# Side-chain changes in a minibinder against a YCII-related protein

The surface this binder covers is almost entirely helical, with hydrophobic side chains set among glutamines and other polar residues. It belongs to a YCII-related domain-containing protein from Novosphingobium sp. AAP83. All structures here are predicted, and every binding outcome is computed from their interfaces rather than measured.

Target sequence: MPPDLYVVIAENSAQAPQFLQSLGKAHSEHLAAGAEGVAIVQGGPYLDAEGAIGGGLLIFKSDSEAKVRQFMEQDPYFLAGAVVSLTIYPWRCLRGHPLGHEDMTLASRPQ

Starting minibinder, 91 residues: DKELSEEQVVTILKLMALRFKEAYKKKGIIVAPEVFDAFADYVIQKFSNGELEFSEESAAKLVDAVVDVYVEIMEKLRKKAEGGEGGAANN

This is the structural model for those sequences.
Amino acid sequence: MPPDLYVVIAENSAQAPQFLQSLGKAHSEHLAAGAEGVAIVQGGPYLDAEGAIGGGLLIFKSDSEAKVRQFMEQDPYFLAGAVVSLTIYPWRCLRGHPLGHEDMTLASRPQ
Amino acid sequence: DKELSEEQVVTILKLMALRFKEAYKKKGIIVAPEVFDAFADYVIQKFSNGELEFSEESAAKLVDAVVDVYVEIMEKLRKKAEGGEGGAANN
């Protein structure tokens, strides 16, 4: 069975802070729009040892690693040089749920 | 040659990234990262060798021209692949 989720680790370059202010909106719009066969499920920054944003961890619904990679490579943030590497794996959500949709199931659970 | 400041280079990269985002979103035009880098280097070289004086306006105009040429080429190649131009072997 082909996988239907991919996890992406996008490591920021040293130049990433210079692009964050001016390309942040374009980057967010790119991720939200998706492409044919690529839709973001969840995403957010991870921090480096100094507490600064080190990069992004993203989860996509897709049946193709190649589609996910091409989609990430068309991100204006990536093209401008803010990302030094993309690591992509097929992924299965065995525990918990991605929280990118304001997980209403968790909010309604009894304590 | 005149070395551009880091801020000037970043301005060119931002402008180019935004123009390619627009082409991708509106027309589905894909640019390989190494091709993007080559266009960025071309634009940087035009300012660094003194052919154009750098300003945000002049950088935006040159970036627009470069991206427009690329988009035109890619649209022409897409039409050829779809058989819209007939099929002459050598151009």
């Amino acid at each position: 069975m082909p996988p239907d989720l991919y996890v992406v680790i996008a490591e920021n370059s040293a130049q990433a802070p210079q692009f964050l202010q001016s390309l942040g909106k374009a980057h967010s719009e790119h991720l939200a729009a998706g492409a044919e066969g690529v839709a973001i499920v969840q995403g957010g920054p991870y921090l480096d040892a100094e507490g600064a944003i080190g990069g992004g961890l993203l989860i996509f619904k897709s049946d193709s690693e190649a589609k996910v990679r091409q989609f990430m490579e068309q991100d204006p943030y990536f093209l401008a040089g803010a990302v030094v590497s993309l690591t992509i794996y097929p992924w299965r959500c065995l525990r918990g749920h991605p929280l990118g949709h304001e997980d209403m199931t968790l909010a309604s659970r009894p304590q | 040659d005149k070395e551009l400041s880091e801020e000037q280079v970043v301005t060119i990269l931002k402008l180019m990234a935004l123009r390619f985002k627009e082409a991708y979103k509106k027309k589905g035009i894909i640019v390989a990262p190494e091709v993007f880098d080559a266009f960025a280097d071309y634009v940087i070289q035009k300012f660094s060798n003194g052919e154009l004086e750098f300003s945000e306006e002049s950088a935006a105009k040159l970036v627009d021209a470069v991206v427009d040429v690329y988009v035109e080429i890619m649209e022409k190649l897409r039409k050829k692949a779809e058989g819209g131009e007939g099929g002459a072997a050598n151009n």

The binder meets the target with its first helix, a loop and its second helix. Every change is to the binder, and each mutant is built on and compared with the template, meaning the best design so far.

## 1. p.Tyr24Arg

Problem: Tyr24, in the binder's first helix, rests against target His30 and Gln74. What happens when arginine replaces it?

Solution: Predicted binding is greatly reduced, and the mutant cannot be placed reliably on the target. The starting interface may depend on the packing that tyrosine provides.

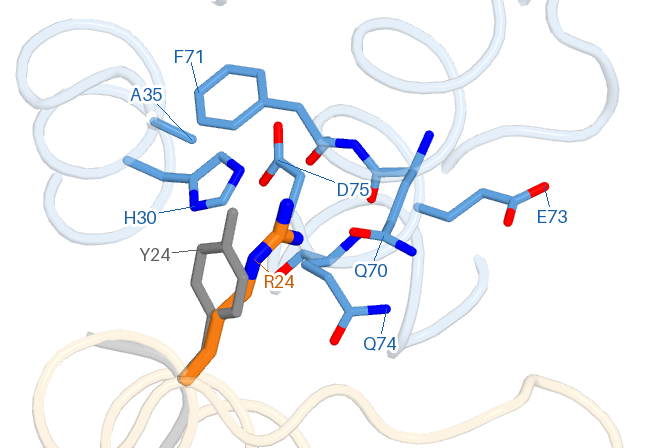
The p.Tyr24Arg mutant is laid onto the template's pose near target His30 and Gln74, with the old side chain gray, the new one orange and target residues blue. Each close-up shows one of several predicted models, with close polar atoms joined by dashes; the text goes by what most predictions agree on, which may be fewer bonds.

## 2. p.Leu13Lys

Problem: Leu13, also in the binder's first helix, touches target Phe19 and Ala80. How does lysine fare there?

Solution: Predicted binding is improved, and this mutant becomes the template. Lys13 touches the same residues, so the contacts alone do not explain the gain. Its long hydrocarbon stem may stand in for leucine while its charged tip stays solvated.

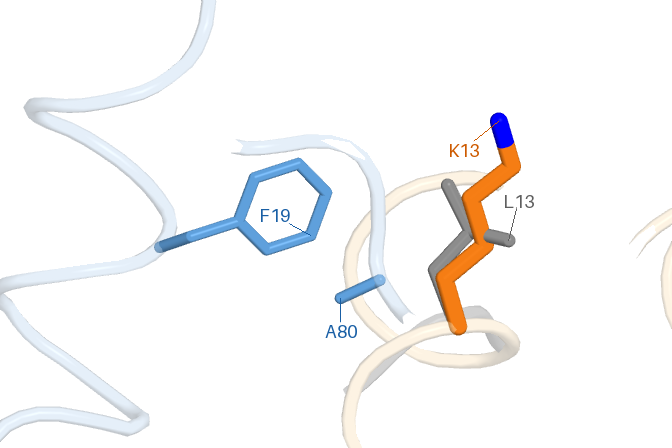
The p.Leu13Lys change is shown beside target Phe19 and Ala80.

## 3. p.Val31Asp

Problem: In the binder's loop, Val31 leans on target Leu79 and makes a backbone hydrogen bond to target Gln74. What does aspartate do here?

Solution: It is predicted to impair binding severely, leaving no dependable pose. A carboxylate beside a leucine would probably lose water without gaining a polar partner.

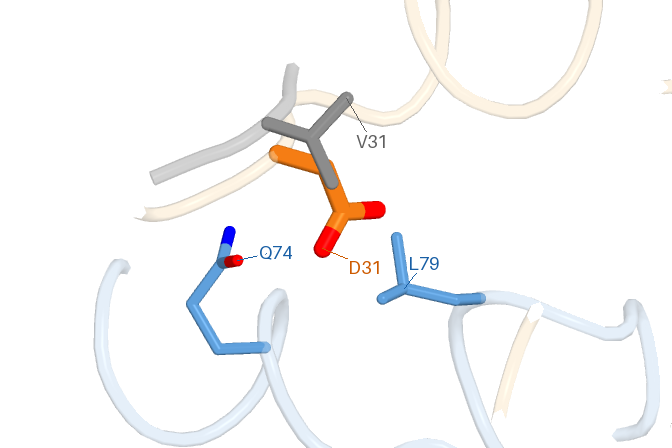
The p.Val31Asp mutant is overlaid on the template's pose beside target Gln74 and Leu79.

## 4. p.Tyr24Ser + p.Ile30His

Problem: Binder Tyr24 contacts target His30 and Gln74, while Ile30 in the binder's loop contacts target Gln70 and Gln74. What follows from serine and histidine in their places?

Solution: Predicted binding is sharply reduced, and no reliable complex emerges. Lost packing around target Gln74 is a plausible cause, but the effects of the two changes cannot be separated.

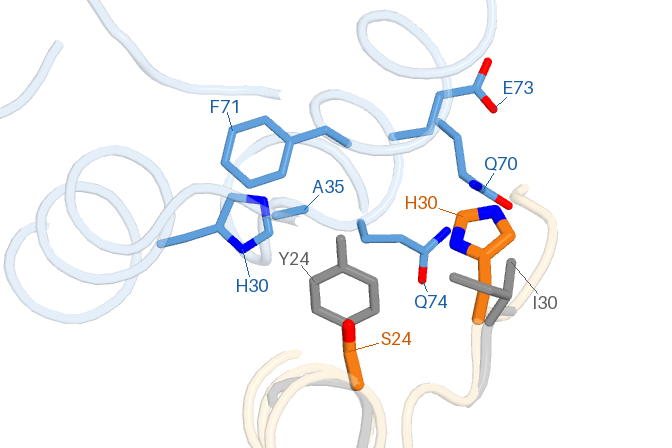
The p.Tyr24Ser + p.Ile30His mutant is laid onto the template's pose near target His30, Gln70 and Gln74.

## 5. p.Tyr24Phe

Problem: Binder Tyr24 lies against target His30 and Gln74. What is the effect of phenylalanine, which has the ring without the hydroxyl?

Solution: Predicted binding is greatly reduced, and the binder's placement becomes uncertain. The tyrosine shows no hydrogen bond to the target, so its contacts do not explain this template's sensitivity.

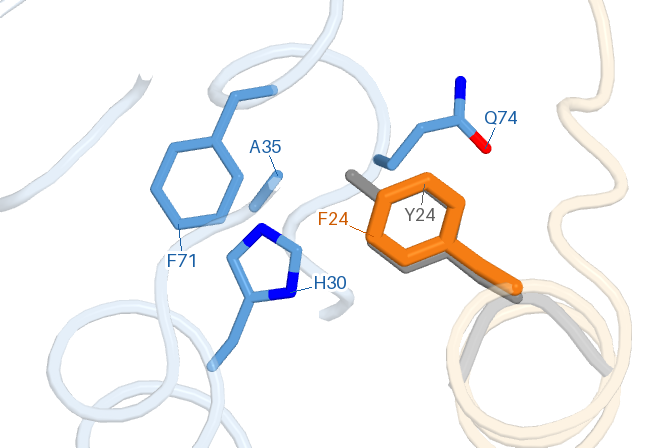
The p.Tyr24Phe mutant is overlaid on the template's pose near target His30, Phe71 and Gln74.

## 6. p.Leu18Glu

Problem: Leu18, in the binder's first helix, meets target Leu23. How does glutamate compare?

Solution: The change is predicted to impair binding strongly. Glu18 only grazes target Ser22 and Leu23. Elsewhere, binder Lys13 loses target Ala80, while binder Tyr24 gains target Phe71. The likely cost is trading a hydrophobic contact between leucines for an unpaired charge.

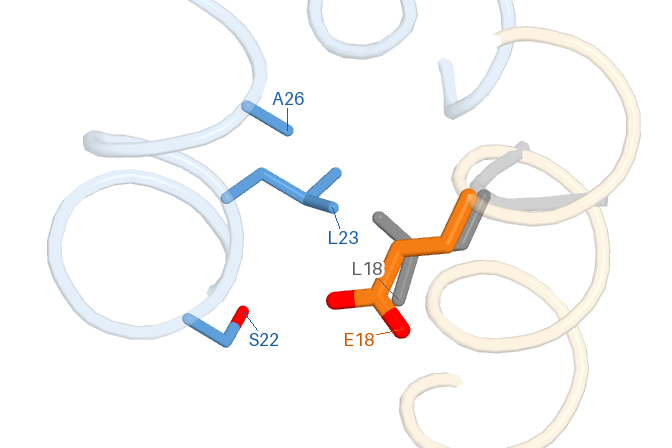
The p.Leu18Glu change appears with target Ser22, Leu23 and Ala26.

## 7. p.Lys14Ser

Problem: Lys14, in the binder's first helix, lies along target Ser22 and Leu23. What happens when it is shortened to serine?

Solution: Predicted binding is improved, and the change is carried forward. Ser14 hydrogen-bonds to target Ser22 and still touches Leu23, which binder Ala17 now reaches too. A small polar side chain may let the helix settle closer while adding a bond of its own.

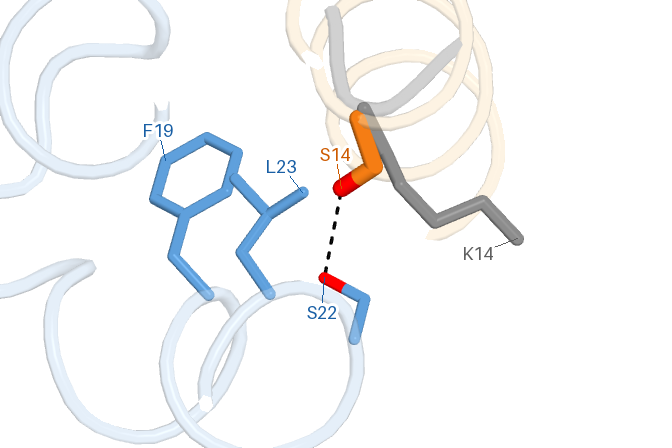
The p.Lys14Ser change is drawn with target Phe19, Ser22 and Leu23.

## 8. p.Val10Ile

Problem: Val10, in the binder's first helix, sits against target Gln18 and Phe19. What does the slightly larger isoleucine do?

Solution: Predicted binding is essentially unchanged, so valine stays. Ile10 keeps both contacts and adds target Gln15, but the extra reach appears to be worth little.

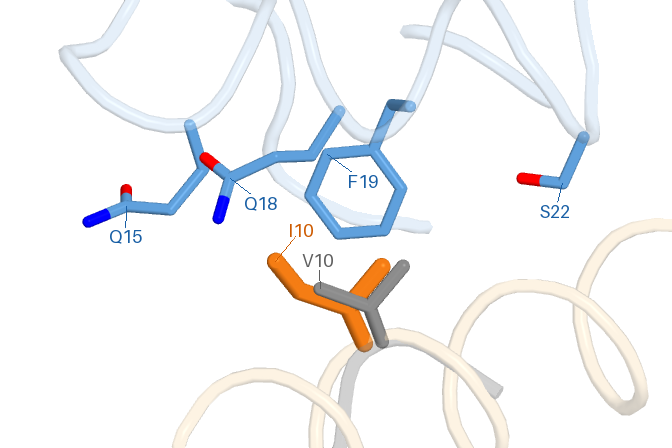
The p.Val10Ile change is shown with target Gln15, Gln18 and Phe19.

## 9. p.Lys13Asp

Problem: Binder Lys13 touches target Phe19 and Ala80. What results from aspartate at this position?

Solution: Predicted binding is greatly reduced. Asp13 has the same neighbors, so the explanation must be inferred from chemistry. Unlike leucine or lysine, aspartate offers little hydrocarbon, and it probably holds its negative charge close to this nonpolar patch.

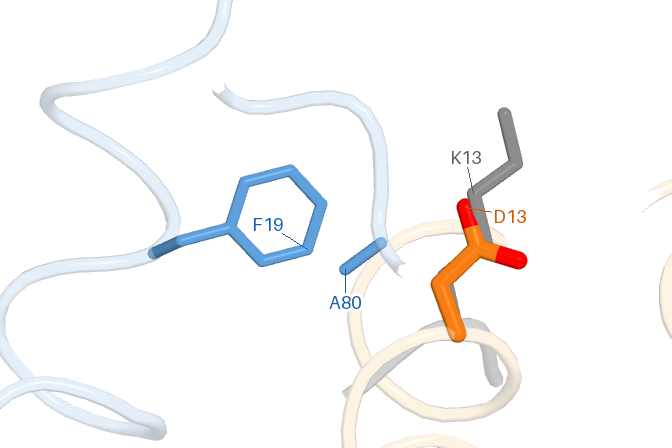
The p.Lys13Asp change appears beside target Phe19 and Ala80.

## 10. p.Tyr24Arg

Problem: The template now carries Lys13 and Ser14, and its Tyr24 still meets target His30 and Gln74. How does arginine fare in this setting?

Solution: Predicted binding is about the same, and tyrosine is retained. Arg24 hydrogen-bonds to target His30 and lies against Gln74, while binder Glu6 gains contact with target Gln15. The contrast with mutant 1 suggests that a better fit elsewhere eases the demands on position 24.

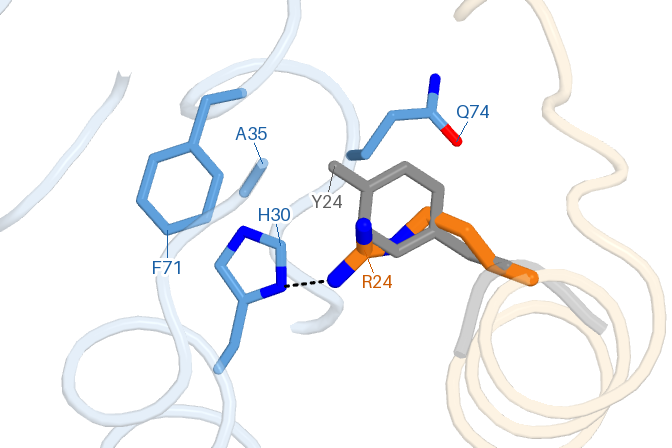
The p.Tyr24Arg change is drawn with target His30, Phe71 and Gln74.

## 11. p.Glu6Val

Problem: Glu6, early in the binder's first helix, only brushes target Gln15 and Gln18 in this template. What does valine do there?

Solution: Predicted binding is effectively unchanged, and the template stands. Val6 just skims target Gln18, which suggests that this peripheral position contributes little.

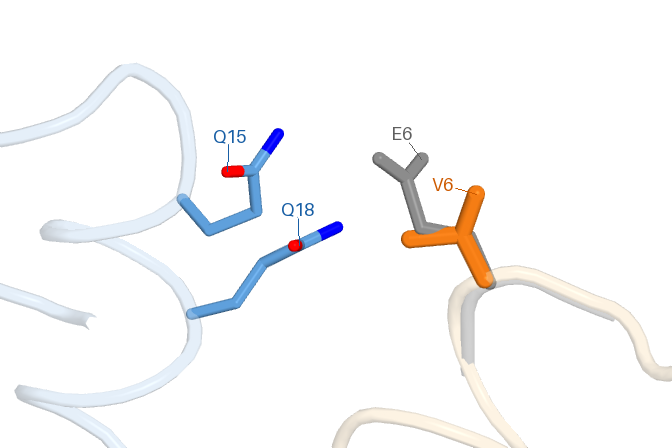
The p.Glu6Val change is shown near target Gln15 and Gln18.

## 12. p.Val31Asp + p.Asp37Asn

Problem: Binder Val31 makes a backbone hydrogen bond to target Gln74 and contacts target Leu79, which Asp37 of the binder's second helix grazes. What happens with aspartate at 31 and asparagine at 37?

Solution: Together they are predicted to impair binding severely, and no trustworthy pose remains. Asp31 is the likelier cause, since it does the same alone in mutant 3, although Asn37 is not tested separately.

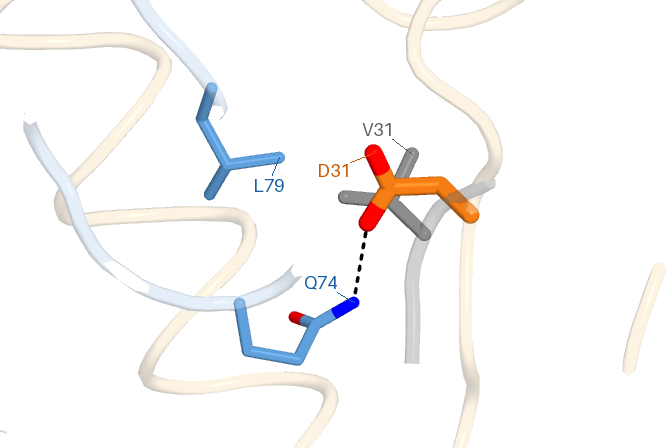
The p.Val31Asp change appears with target Gln74 and Leu79.

## 13. p.Lys21His + p.Ile30Ser

Problem: Lys21, in the binder's first helix, touches target Ala26 and Pro76 and forms a salt bridge with target Glu29. Binder Ile30 contacts target Gln70 and Gln74. How do histidine and serine, respectively, compare?

Solution: The pair is predicted to improve binding, and both changes enter the template. His21 keeps target Ala26 and Pro76, adds His30 and hydrogen-bonds to Glu29. Binder Ser30 retains only target Gln74. The histidine ring may fill this site better while preserving a polar link, but neither change can be credited alone.

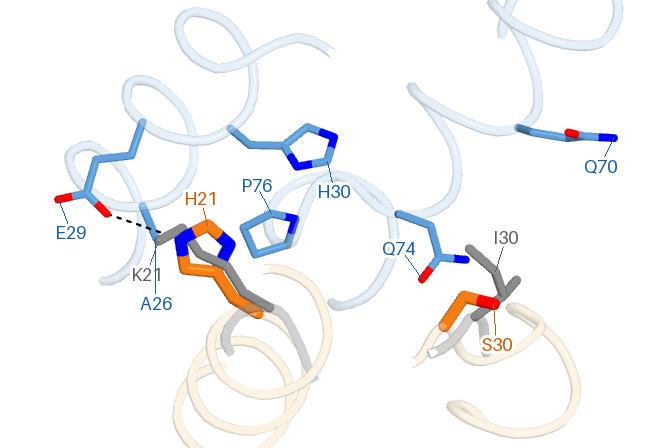
The p.Lys21His + p.Ile30Ser changes are shown with target Ala26, Glu29, His30, Gln70, Gln74 and Pro76.

## 14. p.Ser14Pro

Problem: Binder Ser14 hydrogen-bonds to target Ser22 and touches target Leu23. What is the effect of proline?

Solution: Predicted binding is reduced. Pro14 contacts target Phe19 and Leu23, but the hydrogen bond is gone and binder Lys13 loses target Phe19. Proline lacks a backbone amide hydrogen and may also distort the helix.

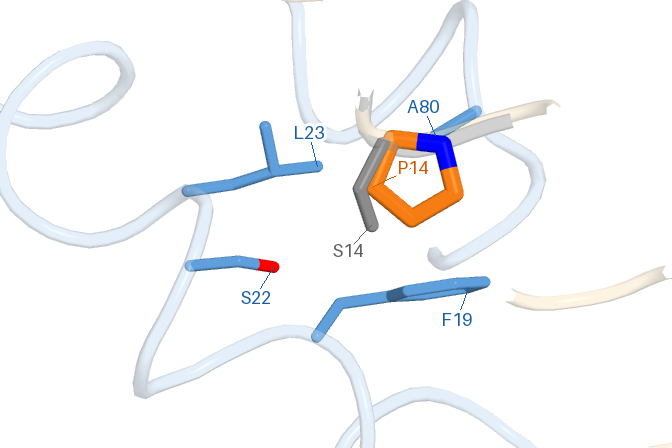
The p.Ser14Pro change is drawn with target Phe19, Ser22 and Leu23.

## 15. p.Tyr24His

Problem: Binder Tyr24 continues to rest on target His30 and Gln74. How does histidine's smaller ring fare?

Solution: Predicted binding is roughly unchanged, so tyrosine stays. His24 makes only faint contact with those residues, suggesting that this template does not need close packing here.

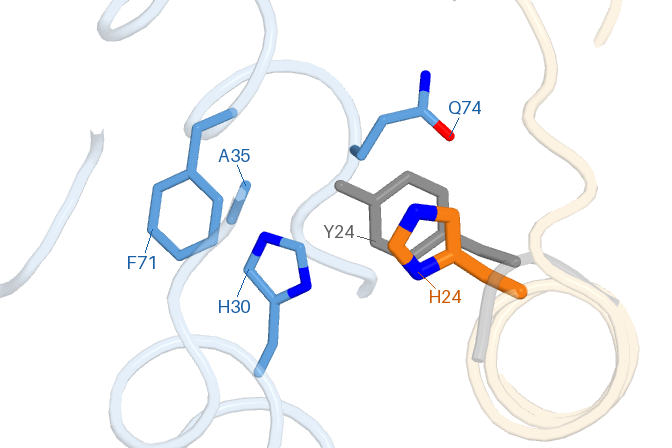
The p.Tyr24His change appears near target His30, Phe71 and Gln74.

## 16. p.Ala17Ser + p.Leu18Phe

Problem: In the binder's first helix, Ala17 meets target Leu23 and Pro76, and binder Leu18 also meets Leu23. What follows when they become serine and phenylalanine?

Solution: The combination is predicted to impair binding. Ser17 keeps its neighbors, adds target Ala80 and hydrogen-bonds to the backbone of target Pro76. However, binder Phe18 only brushes target Leu23 and Ala26, and binder Ser14 loses Leu23. Looser packing around that leucine may outweigh the new bond, though neither change is isolated.

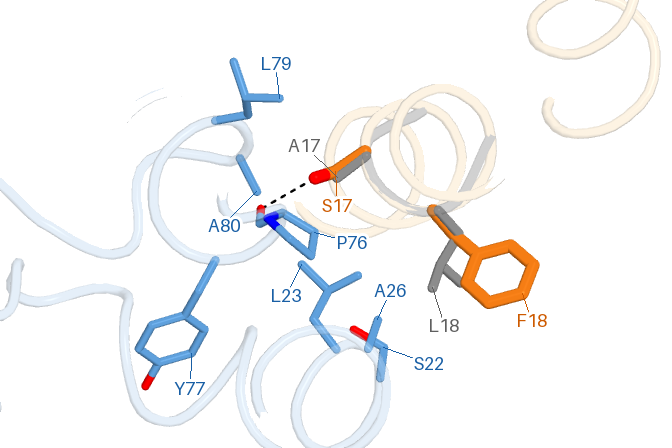
The p.Ala17Ser + p.Leu18Phe changes are shown with target Leu23, Ala26, Pro76 and Ala80.

## 17. p.Asp1Ser + p.Tyr24Phe

Problem: Asp1, at the binder's amino terminus, has no lasting target contact, while binder Tyr24 touches target His30 and Gln74. What do serine and phenylalanine do in their places?

Solution: Predicted binding is about the same, and neither change is kept. Ser1 also lacks a steady contact, and Phe24 preserves both of tyrosine's. The difference from mutant 5 probably reflects the intervening template changes, although a role for Ser1 is not excluded.

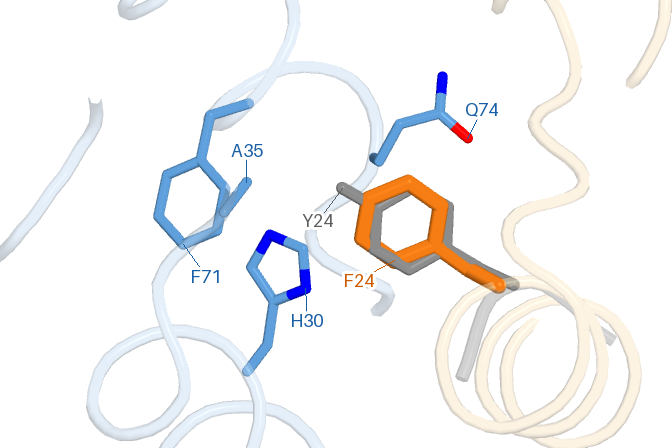
The p.Tyr24Phe change is drawn beside target His30, Phe71 and Gln74.

## 18. p.Val10Ile

Problem: Binder Val10 now contacts target Gln15, Gln18 and Phe19. How does isoleucine compare on this template?

Solution: Predicted binding is again essentially unchanged, and valine remains. Ile10 meets the same residues, so either branched hydrophobic side chain seems adequate.

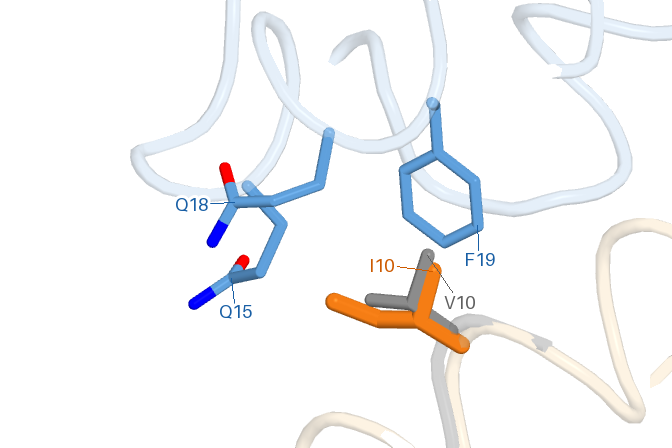
The p.Val10Ile change appears with target Gln15, Gln18 and Phe19.

## What the target wants from a binder

The best design is mutant 13, which carries p.Leu13Lys + p.Lys14Ser + p.Lys21His + p.Ile30Ser. Its predicted binding is greatly improved over the start, and its interface is modelled with confidence.

Final sequence: DKELSEEQVVTIKSLMALRFHEAYKKKGISVAPEVFDAFADYVIQKFSNGELEFSEESAAKLVDAVVDVYVEIMEKLRKKAEGGEGGAANN

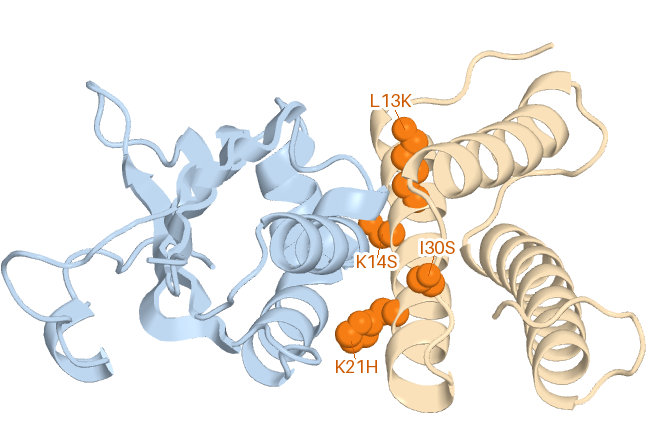
The whole final complex is shown with the target pale blue, the binder pale orange and the side chains that differ from the start as orange spheres.

The predictions favor a first helix that fits closely over target Phe19, Leu23, Pro76 and Ala80. On the binder, this means valine or isoleucine at 10, lysine at 13, and a small serine at 14 that bonds to target Ser22, with alanine at 17 and leucine at 18 against target Leu23. Binder His21, reaching target Glu29 and His30, is favored together with Ser30 in the loop.

Binder Val31 supplies hydrophobic contact with target Leu79 and a backbone bond to target Gln74. Binder Pro33 and Phe36 also cover Leu79, though no mutant tests them. Tyrosine is the safest choice at binder position 24, where arginine, histidine and phenylalanine are tolerated on later templates, but arginine and phenylalanine fare poorly on earlier ones.

The predictions disfavor proline at binder position 14, the pairing of Ser17 with Phe18, and especially acidic side chains at 13, 18 or 31, where the binder faces hydrophobic target residues.